# Tuning an antibody against a BspA family protein

The target, from a Campylobacterales BspA family leucine-rich repeat surface protein: MIKFLKKILSKKYHPKTKEELFDLIKNEEIHLSSIDTSSIVDMSYLFYYSKRKNFSGIEKWNVSNVKNMTSMFCGCKSFNQPLNEWNVSNVKDMYGMFEDCDNFNQRLNGFNVAN

The starting antibody Fv: VH: EVQLVQSGAEVKKPGASVKVSCEASGYTFLHIIINWVRQATGQGPEWMGWMFEAYENAGYAQKFQGRVTLTGDTSISTAYMELSSLRSEDTAVYYCARPLDDQETPLFGGFALWGRGTLVTVSS VL: DIVMTQSPSILSASVGDRVTITCRASQTIKLYLAWYQQKPAEAPKLLIYKASNLSSGVPSRFSGSGSGTEFTLTISSLQPDDFGIYYCQQAKGAYFNFGQGTKVEIK

Computed backbone of the complex, before any changes:
């Protein structure tokens, strides 16, 4: 019972579409770890030239159903979160994902580097 | 059918401002990046910048930094380009344009869709 | 900040000729290059994206090649409809600078 309630309360937001996910991440008062991303298949340009400074919690996102990450972090000058635990096995396109990420310095074990 | 519909021609005096609109039909406006390109008679196109409504964010070509403002209004699916401190050299056709429409190549395939252009004439 | 330089500036050719236009980038742009055709009083029309991919509805006599800093547009057999001005465009990152153009005109 307590485990079930903790699991429900650990994720506050459950976006079903890319548009709903955009609305949530535009509000920087919403911590990224509170977002259940398991229903999202397309994350292309999700943070394209975003001015966000705090990406904490993004490493906890479930991306196992994502097929497209094209330009996802393109232009994120301050982005440097570890993504090594992401399951990207269904991603078909990562073109330009980290283009213009000046401070990105993380190992991407298990990533298929496209281009 | 997807389209970019631009506002009509404008005539302005030097020192004024102009605001050109570009209405996107057949899209979810929030998910697209609109680019602006101008072209003076007898010259090549000049890329001016892009606007991404999802973050209320824009990027500008260095030549236009400080004079151009790119904005959008999601409620009417419309992007705007405003150019201030107009000079005679700003007389040109102004286009809105976007990359390929499919989900697989949204940002890296050049501009497949163009508005018809808006002539802005700056004369004293 | 990337400068795109086309050559030649003007190319005189006859119907049936093989036409080659070159575009050089001042820095590597990998495969992020597009080619456009423009006719008088019209918006540019996308021909090639990602250096070598034909845009929808573009005739197969058009082809693109190259990577890094040097790119080529080829028209294998020039047709009357192909006279006009051709532009290359870098599409790397968030900047989309055009070349100065190549006019293809009747010899």
């Amino acid at each position: 019972m307590i485990k079930f309630l903790k699991k429900i309360l650990s994720k506050k937001y459950h976006p079903k579409t890319k548009e709903e996910l955009f609305d949530l991440i535009k509000n920087e008062e919403i911590h990224l770890s509170s977002i259940d991303t398991s229903s999202i298949v397309d994350m292309s340009y999700l943070f394209y030239y975003s001015k966000r400074k705090n990406f904490s919690g993004i490493e906890k996102w479930n991306v196992s159903n994502v097929k497209n990450m094209t330009s996802m972090f393109c232009g994120c000058k301050s982005f440097n979160q570890p993504l090594n635990e992401w399951n990207v096995s269904n991603v078909k396109d990562m073109y330009g994902m980290f283009e213009d990420c000046d401070n990105f310095n993380q190992r991407l074990n298990g990533f298929n580097v496209a281009n | 059918e997807v389209q970019l519909v631009q506002s009509g021609a404008e005539v302005k005096k030097p020192g004024a401002s102009v605001k050109v609109s570009c209405e996107a039909s057949g899209y979810t406006f929030l998910h697209i990046i609109i680019n602006w390109v101008r072209q003076a008679t007898g010259q090549g196109p000049e890329w001016m910048g892009w606007m991404f409504e999802a973050y209320e964010n824009a990027g500008y070509a260095q030549k236009f930094q400080g004079r151009v403002t790119l904005t959008g209004d999601t409620s009417i699916s419309t992007a705007y380009m405003e150019l201030s401190s107009l000079r005679s050299e700003d007389t040109a056709v102004y286009y809105c344009a976007r990359p390929l429409d499919d989900q697989e190549t949204p940002l890296f395939g050049g501009f497949a869709l163009w508005g018809r252009g808006t002539l802005v004439t700056v004369s004293s | 900040d990337i400068v795109m330089t086309q050559s030649p500036s003007i190319l005189s050719a006859s119907v049936g000729d093989r036409v080659t236009i070159t575009c050089r980038a001042s820095q590597t742009i990998k495969l992020y290059l597009a080619w456009y055709q423009q006719k008088p009083a019209e918006a540019p029309k996308l021909l090639i994206y990602k250096a070598s991919n034909l845009s929808s509805g573009v005739p197969s006599r058009f082809s693109g090649s190259g990577s890094g800093t040097e790119f080529t547009l080829t028209i294998s057999s020039l047709q009357p409809d192909d006279f006009g001005i051709y532009y290359c465009q870098q599409a790397k990152g968030a900047y989309f600078n055009f070349g100065q153009g190549t006019k293809v005109e009747i010899k």

The site joins a helical patch around target Phe22 to loops bearing Tyr45, Tyr48, Tyr49 and Tyr95. Antibody residues are marked HC (heavy chain) or LC (light chain) and numbered sequentially along each chain; unmarked residues are the target's. Every structure and binding effect here is computed, not measured.

## Round 1

HC Phe108Ala trims a CDR-H3 ring lying against Thr70 and Tyr95. Is the variant's binding stronger or weaker?

Prediction: Neither; about equal. Alanine still reaches Tyr95, so the ring seems dispensable. The starting design stays.

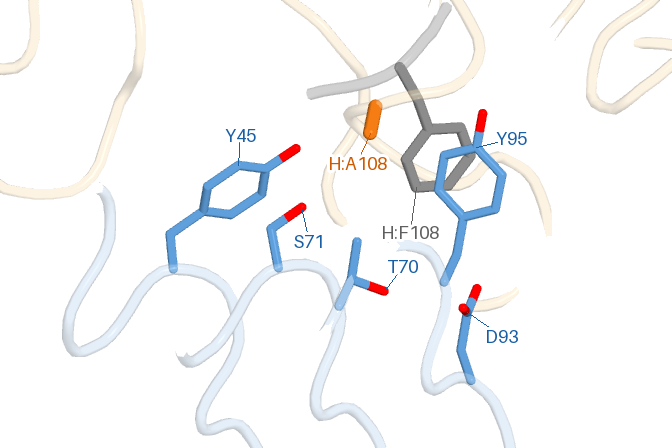
HC Phe108Ala near Thr70 and Tyr95, with the old side chain gray, the new one orange and target residues blue. Here and below, any dashes link polar atoms that lie close in one sampled model; some don't hold up in repeat predictions, and the text doesn't count them.

## Round 2

HC Ala54Pro, HC Tyr55Phe, HC Phe108Leu and LC Lys30Ser come together. HC Ala54 touches Phe22; HC Tyr55 contacts Phe22, Leu46, Phe47 and Ser50 and hydrogen-bonds to Leu46's backbone. LC Lys30 pairs with Glu99. Does binding improve?

Prediction: No, it stays about the same. The hydrogen bond and salt bridge disappear, perhaps offset by HC Phe55 also reaching Ile25 and Lys26. Nothing is kept.

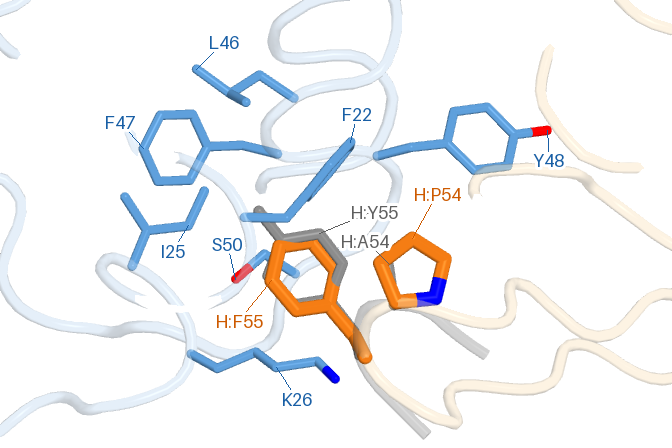
HC Tyr55Phe and HC Ala54Pro near Phe22, Lys26 and Leu46.

## Round 3

The mutations are HC Leu30Arg, HC His31Ile, HC Phe52Met and LC Ala94Ser. The old residues touch, respectively, Glu19; Phe22; Phe22, Tyr45 and Tyr48; and Tyr49. What happens to complex formation?

Prediction: It is essentially unaffected. Arginine forms salt bridges with Glu19 and Asp23, and serine hydrogen-bonds to Tyr49, but methionine loses Tyr45 and Tyr48. These changes may cancel, and none is kept.

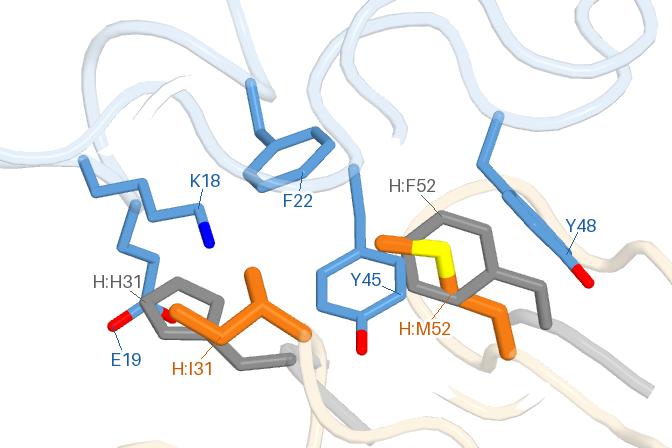
HC His31Ile and HC Phe52Met near Phe22, Tyr45 and Tyr48.

## Round 4

HC Asn57Pro replaces a CDR-H2 residue hydrogen-bonded to Tyr49's backbone. Does it undermine the best design so far?

Prediction: Yes, binding weakens, and no reliable pose emerges. Proline cannot donate a hydrogen bond and may distort the loop.

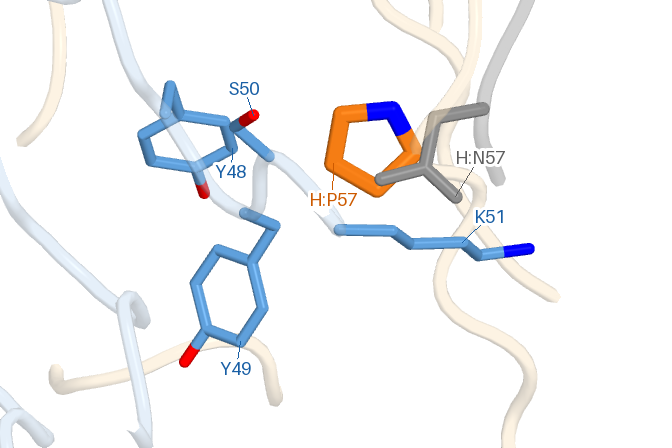
HC Asn57Pro near Tyr49, with the variant overlaid on the earlier pose.

## Round 5

LC Gly93Pro changes a CDR-L3 glycine that grazes Tyr48, Tyr49 and Glu99. What does it do to the strength of the complex?

Prediction: It strengthens it. Proline rests against Glu99 and may also stiffen the loop in a useful shape. The mutation carries forward.

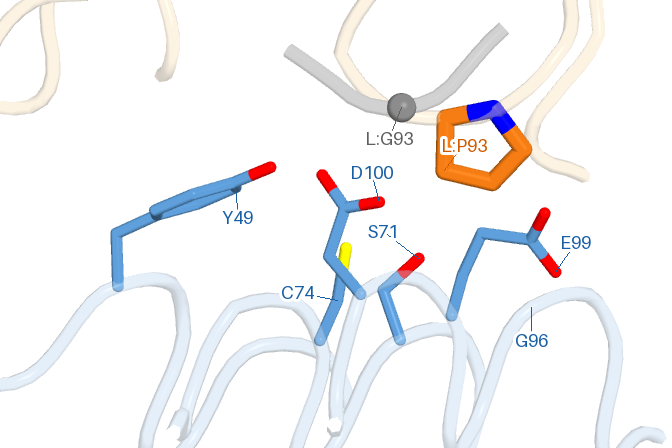
LC Gly93Pro near Tyr49, Gly96 and Glu99.

## Round 6

HC Gly109Leu adds bulk at a CDR-H3 position with no lasting target contact. Is this a gain-of-binding variant?

Prediction: No, it is neutral. Leucine finds no steady partner either, and is not kept.

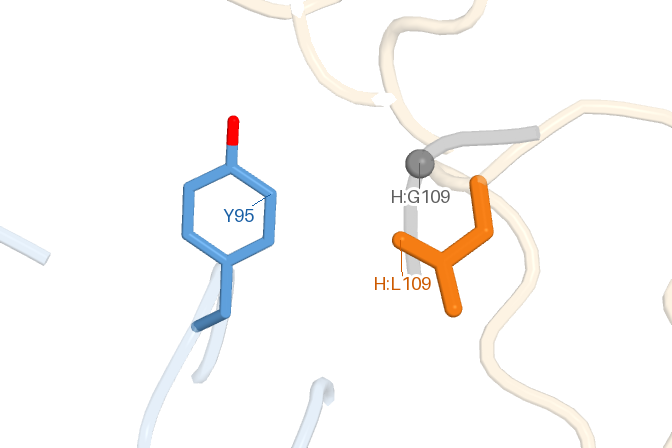
HC Gly109Leu with Tyr95.

## Round 7

LC Tyr32Glu replaces a CDR-L1 residue that lies against Tyr95 and hydrogen-bonds to Gly96's backbone. Stronger or weaker binding?

Prediction: Weaker. Glutamate still touches Tyr95 but loses the hydrogen bond. An acid probably suits the neighbourhood of Asp93 and Glu99 less well than a ring does.

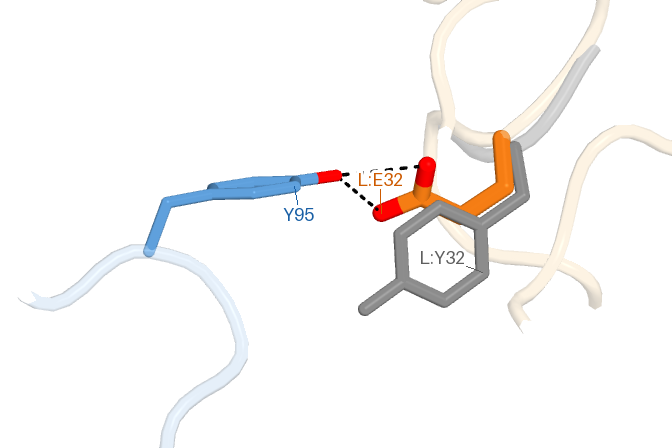
LC Tyr32Glu near Tyr95, with the old binder overlaid on the new pose.

## Round 8

This round combines HC His31Tyr, HC Asn57Ser, HC Thr105Glu and LC Lys92Gly. HC His31 touches Lys18, Glu19 and Phe22, and HC Asn57 bonds to Tyr49's backbone. HC Thr105 has no steady contact, while LC Lys92 pairs with Glu99. Does the antibody bind better?

Prediction: Yes, much better. HC Tyr31 keeps Glu19 and Phe22, hydrogen-bonds to Asp23, and bonds through its backbone to Tyr45. Serine preserves the Tyr49 bond, glutamate skims Asn68, and glycine gives up the salt bridge. The tyrosine is a plausible contributor, but no mutation is tested alone. All four carry forward.

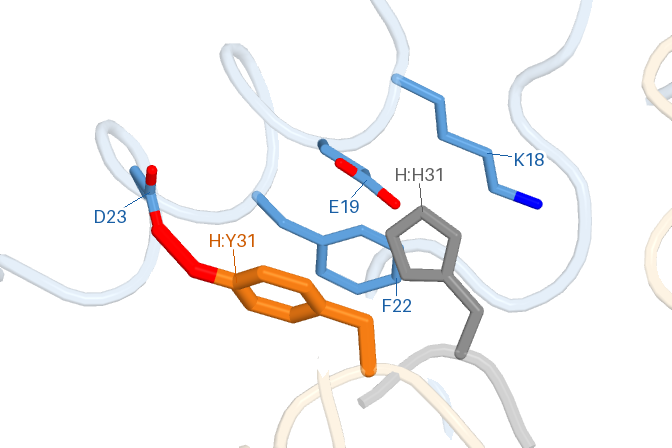
HC His31Tyr near Glu19, Phe22 and Asp23.

## Round 9

Next come HC Ile33Trp, HC Ala54Glu, HC Phe108Lys and LC Lys30Ile. HC Ile33 sits against Tyr45 and Tyr48, HC Ala54 grazes Lys26, HC Phe108 grazes Ser71, and LC Lys30 now lacks a steady partner. How does complex formation respond?

Prediction: It is strongly disfavoured. Glutamate pairs with Lys26 but approaches the like-charged Asp23, and HC Tyr31 loses Glu19 and its Asp23 bond. Tryptophan still touches both tyrosines. Repulsion or crowding could be responsible.

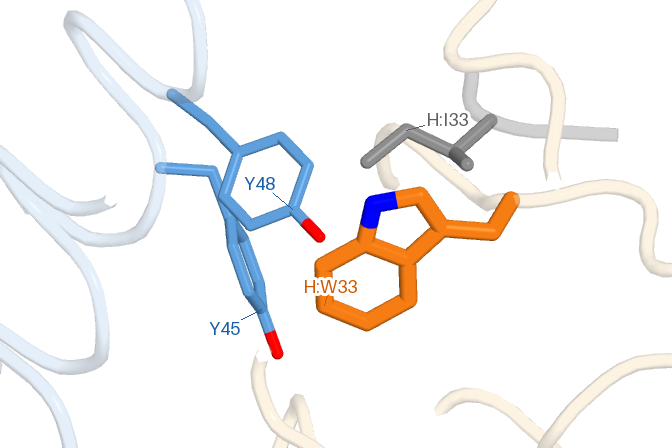
HC Ile33Trp near Tyr45 and Tyr48.

## Round 10

Here HC Ser57Pro, HC Glu104Leu, HC Leu107Pro and LC Thr28Asn are combined. HC Ser57 bonds to Tyr49's backbone and HC Glu104 pairs with Lys67; the others make no steady contact. Do they undermine the best design so far?

Prediction: Yes, binding falls sharply. Both interactions vanish, the pose shifts, and HC Tyr31 leaves the helix. New contacts, including LC Asn28 with Tyr95, do not compensate. Round 4 makes HC Pro57 a suspect.

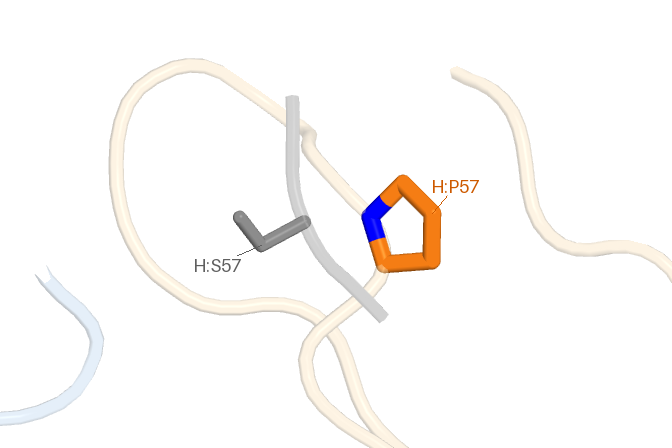
HC Ser57Pro, with the old binder overlaid on the new pose and no target residue close enough to draw.

## Round 11

The set is HC Tyr55Gln, HC Asp101Ser, HC Pro106Gln and LC Phe96Leu. HC Tyr55 contacts Phe22, Leu46, Phe47, Tyr48 and Ser50; the others only brush the target. What happens to the strength of the complex?

Prediction: It drops greatly. HC Gln55 hydrogen-bonds to Leu46's backbone and Ser50 but loses the aromatic neighbours, and the salt bridge from LC Lys50 to Asp93 disappears. Lost ring packing may outweigh new hydrogen bonds, including one from HC Gln106 to Tyr45.

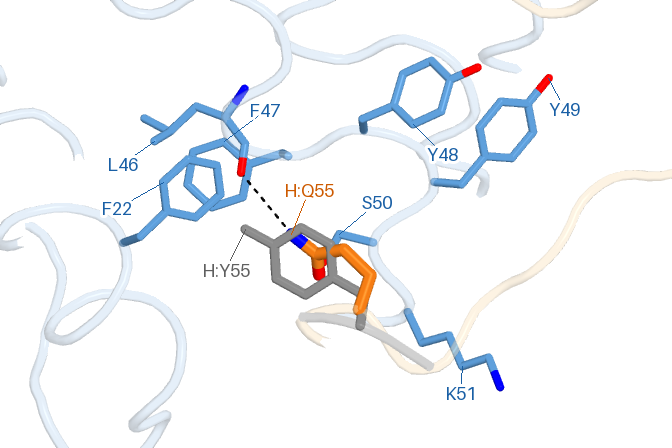
HC Tyr55Gln near Phe22, Leu46, Phe47 and Ser50.

## Round 12

HC Phe52Ile joins LC Ile29Tyr, LC Tyr32Phe and LC Gly92Asn. HC Phe52 nestles among Phe22, Tyr45 and Tyr48, and LC Tyr32 touches Tyr95 and hydrogen-bonds to Asp93. The others make little or no contact. Does this variant gain binding?

Prediction: No, it loses a great deal, with no dependable pose. Removing the HC Phe52 ring or the LC Tyr32 hydroxyl could matter, but the cause is unresolved.

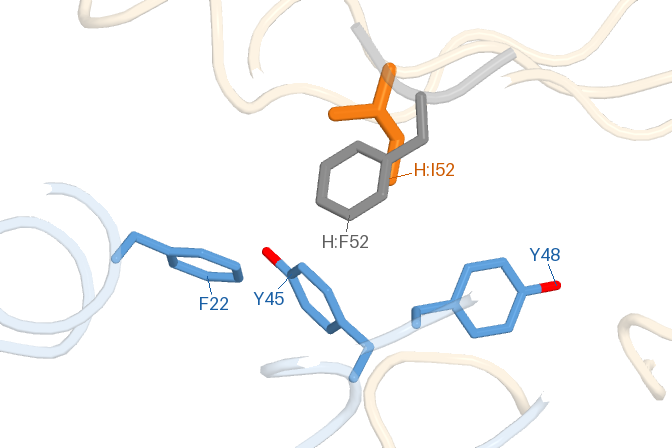
HC Phe52Ile near Phe22, Tyr45 and Tyr48, with the variant overlaid on the earlier pose.

## Round 13

The mutations are HC Leu30Phe, HC Tyr55Asn, HC Asp102Gly and HC Leu107Met. HC Leu30 touches Lys26, HC Tyr55 spans Phe22 and the Leu46 loop, HC Asp102 grazes Asp42, and HC Leu107 has no steady contact. Is binding stronger or weaker?

Prediction: Weaker. The pose shifts: phenylalanine reaches Phe22 and methionine Tyr48, but HC Tyr31 and HC Ser57 lose their bonds to Asp23 and Tyr49. Asparagine bonds to the backbones of Leu46 and Tyr48, yet, as in round 11, polar contacts seem a poor substitute for the ring.

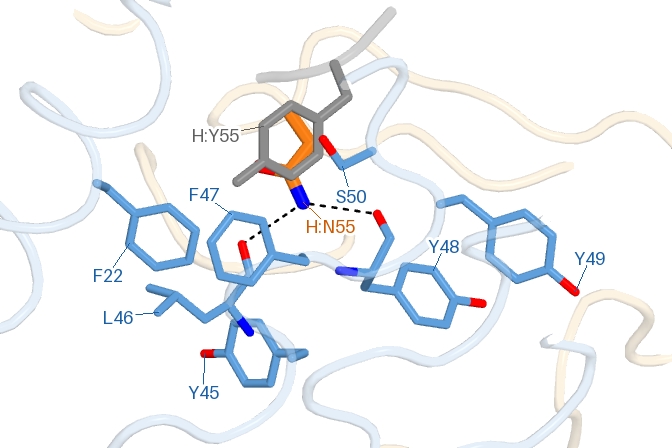
HC Tyr55Asn near Phe22, Leu46 and Tyr48.

## Round 14

HC Ala54Leu enlarges a CDR-H2 residue that just reaches Lys26. Does binding improve?

Prediction: Yes, it goes up. Leucine lies against Phe22 and Lys26, although HC Tyr55 gives up Phe22. It probably covers nonpolar surface without the charge conflict of round 9's glutamate. The mutation carries forward.

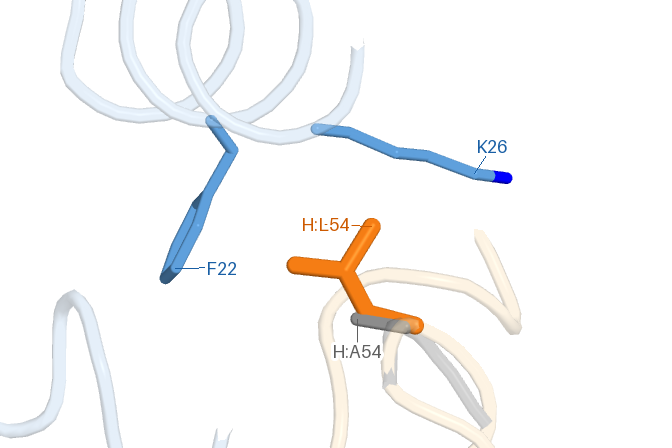
HC Ala54Leu near Phe22 and Lys26.

## Round 15

HC Ile33Tyr, HC Phe52Val, HC Asp101Tyr and LC Ala94Met come together. HC Ile33 and HC Phe52 share Tyr45 and Tyr48, the latter also touching Phe22. HC Asp101 has no steady contact, and LC Ala94 meets Tyr49. How is complex formation affected?

Prediction: It is heavily disfavoured, and no trustworthy pose emerges. Enlarging HC Ile33 and putting a beta-branched residue at HC position 52 echo rounds 9 and 12, though neither change is isolated.

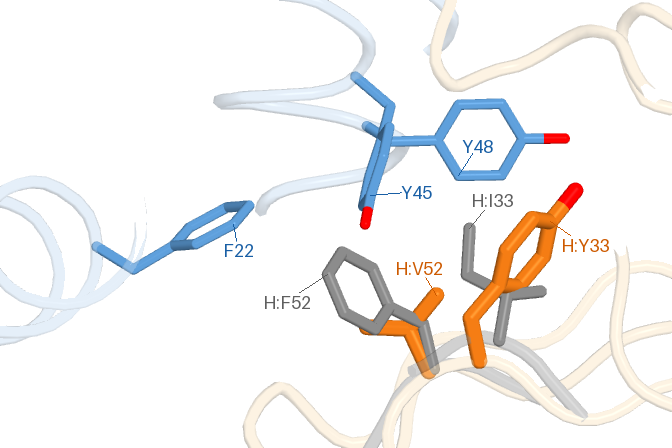
HC Phe52Val and HC Ile33Tyr near Phe22, Tyr45 and Tyr48, with the variant overlaid on the earlier pose.

## Round 16

HC Leu107Ile reshapes a CDR-H3 side chain now resting on Tyr45. Does it undermine the best design so far?

Prediction: No, binding keeps pace. Isoleucine also rests on Tyr45, suggesting that either shape fits. It is not kept.

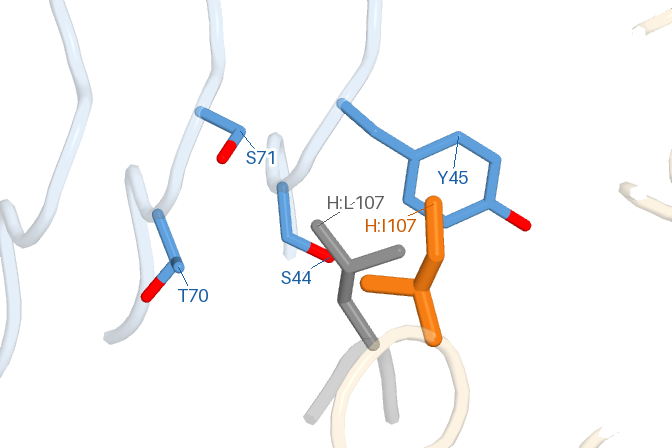
HC Leu107Ile near Ser44, Tyr45 and Thr70.

## What this target wants

The best design overall comes from round 14 and is predicted to bind far better than the start: VH: EVQLVQSGAEVKKPGASVKVSCEASGYTFLYIIINWVRQATGQGPEWMGWMFELYESAGYAQKFQGRVTLTGDTSISTAYMELSSLRSEDTAVYYCARPLDDQEEPLFGGFALWGRGTLVTVSS VL: DIVMTQSPSILSASVGDRVTITCRASQTIKLYLAWYQQKPAEAPKLLIYKASNLSSGVPSRFSGSGSGTEFTLTISSLQPDDFGIYYCQQAGPAYFNFGQGTKVEIK

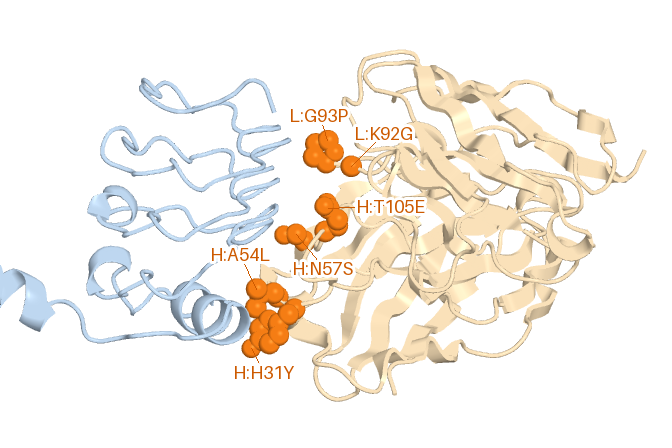
The final complex, target pale blue and antibody pale orange, with changed side chains as orange spheres.

The predictions favor nonpolar and aromatic cover for Phe22 and the neighbouring tyrosine-rich loop, supplied by HC Ile33, HC Trp50, HC Phe52, HC Leu54 and HC Tyr55. HC Tyr31 adds a hydrogen bond to Asp23, and a small polar residue at HC position 57 holds Tyr49's backbone. Around Tyr95, they favor LC Tyr32 and LC Pro93, with LC Lys50 paired to Asp93. HC positions 107 to 109 tolerate the single swaps tried.

Single mutations argue against proline at HC position 57 and glutamate at LC position 32. Combined mutations suggest, less firmly, avoiding large rings at HC position 33, beta-branched residues at HC position 52, an acid at HC position 54 and amides in place of the HC Tyr55 ring.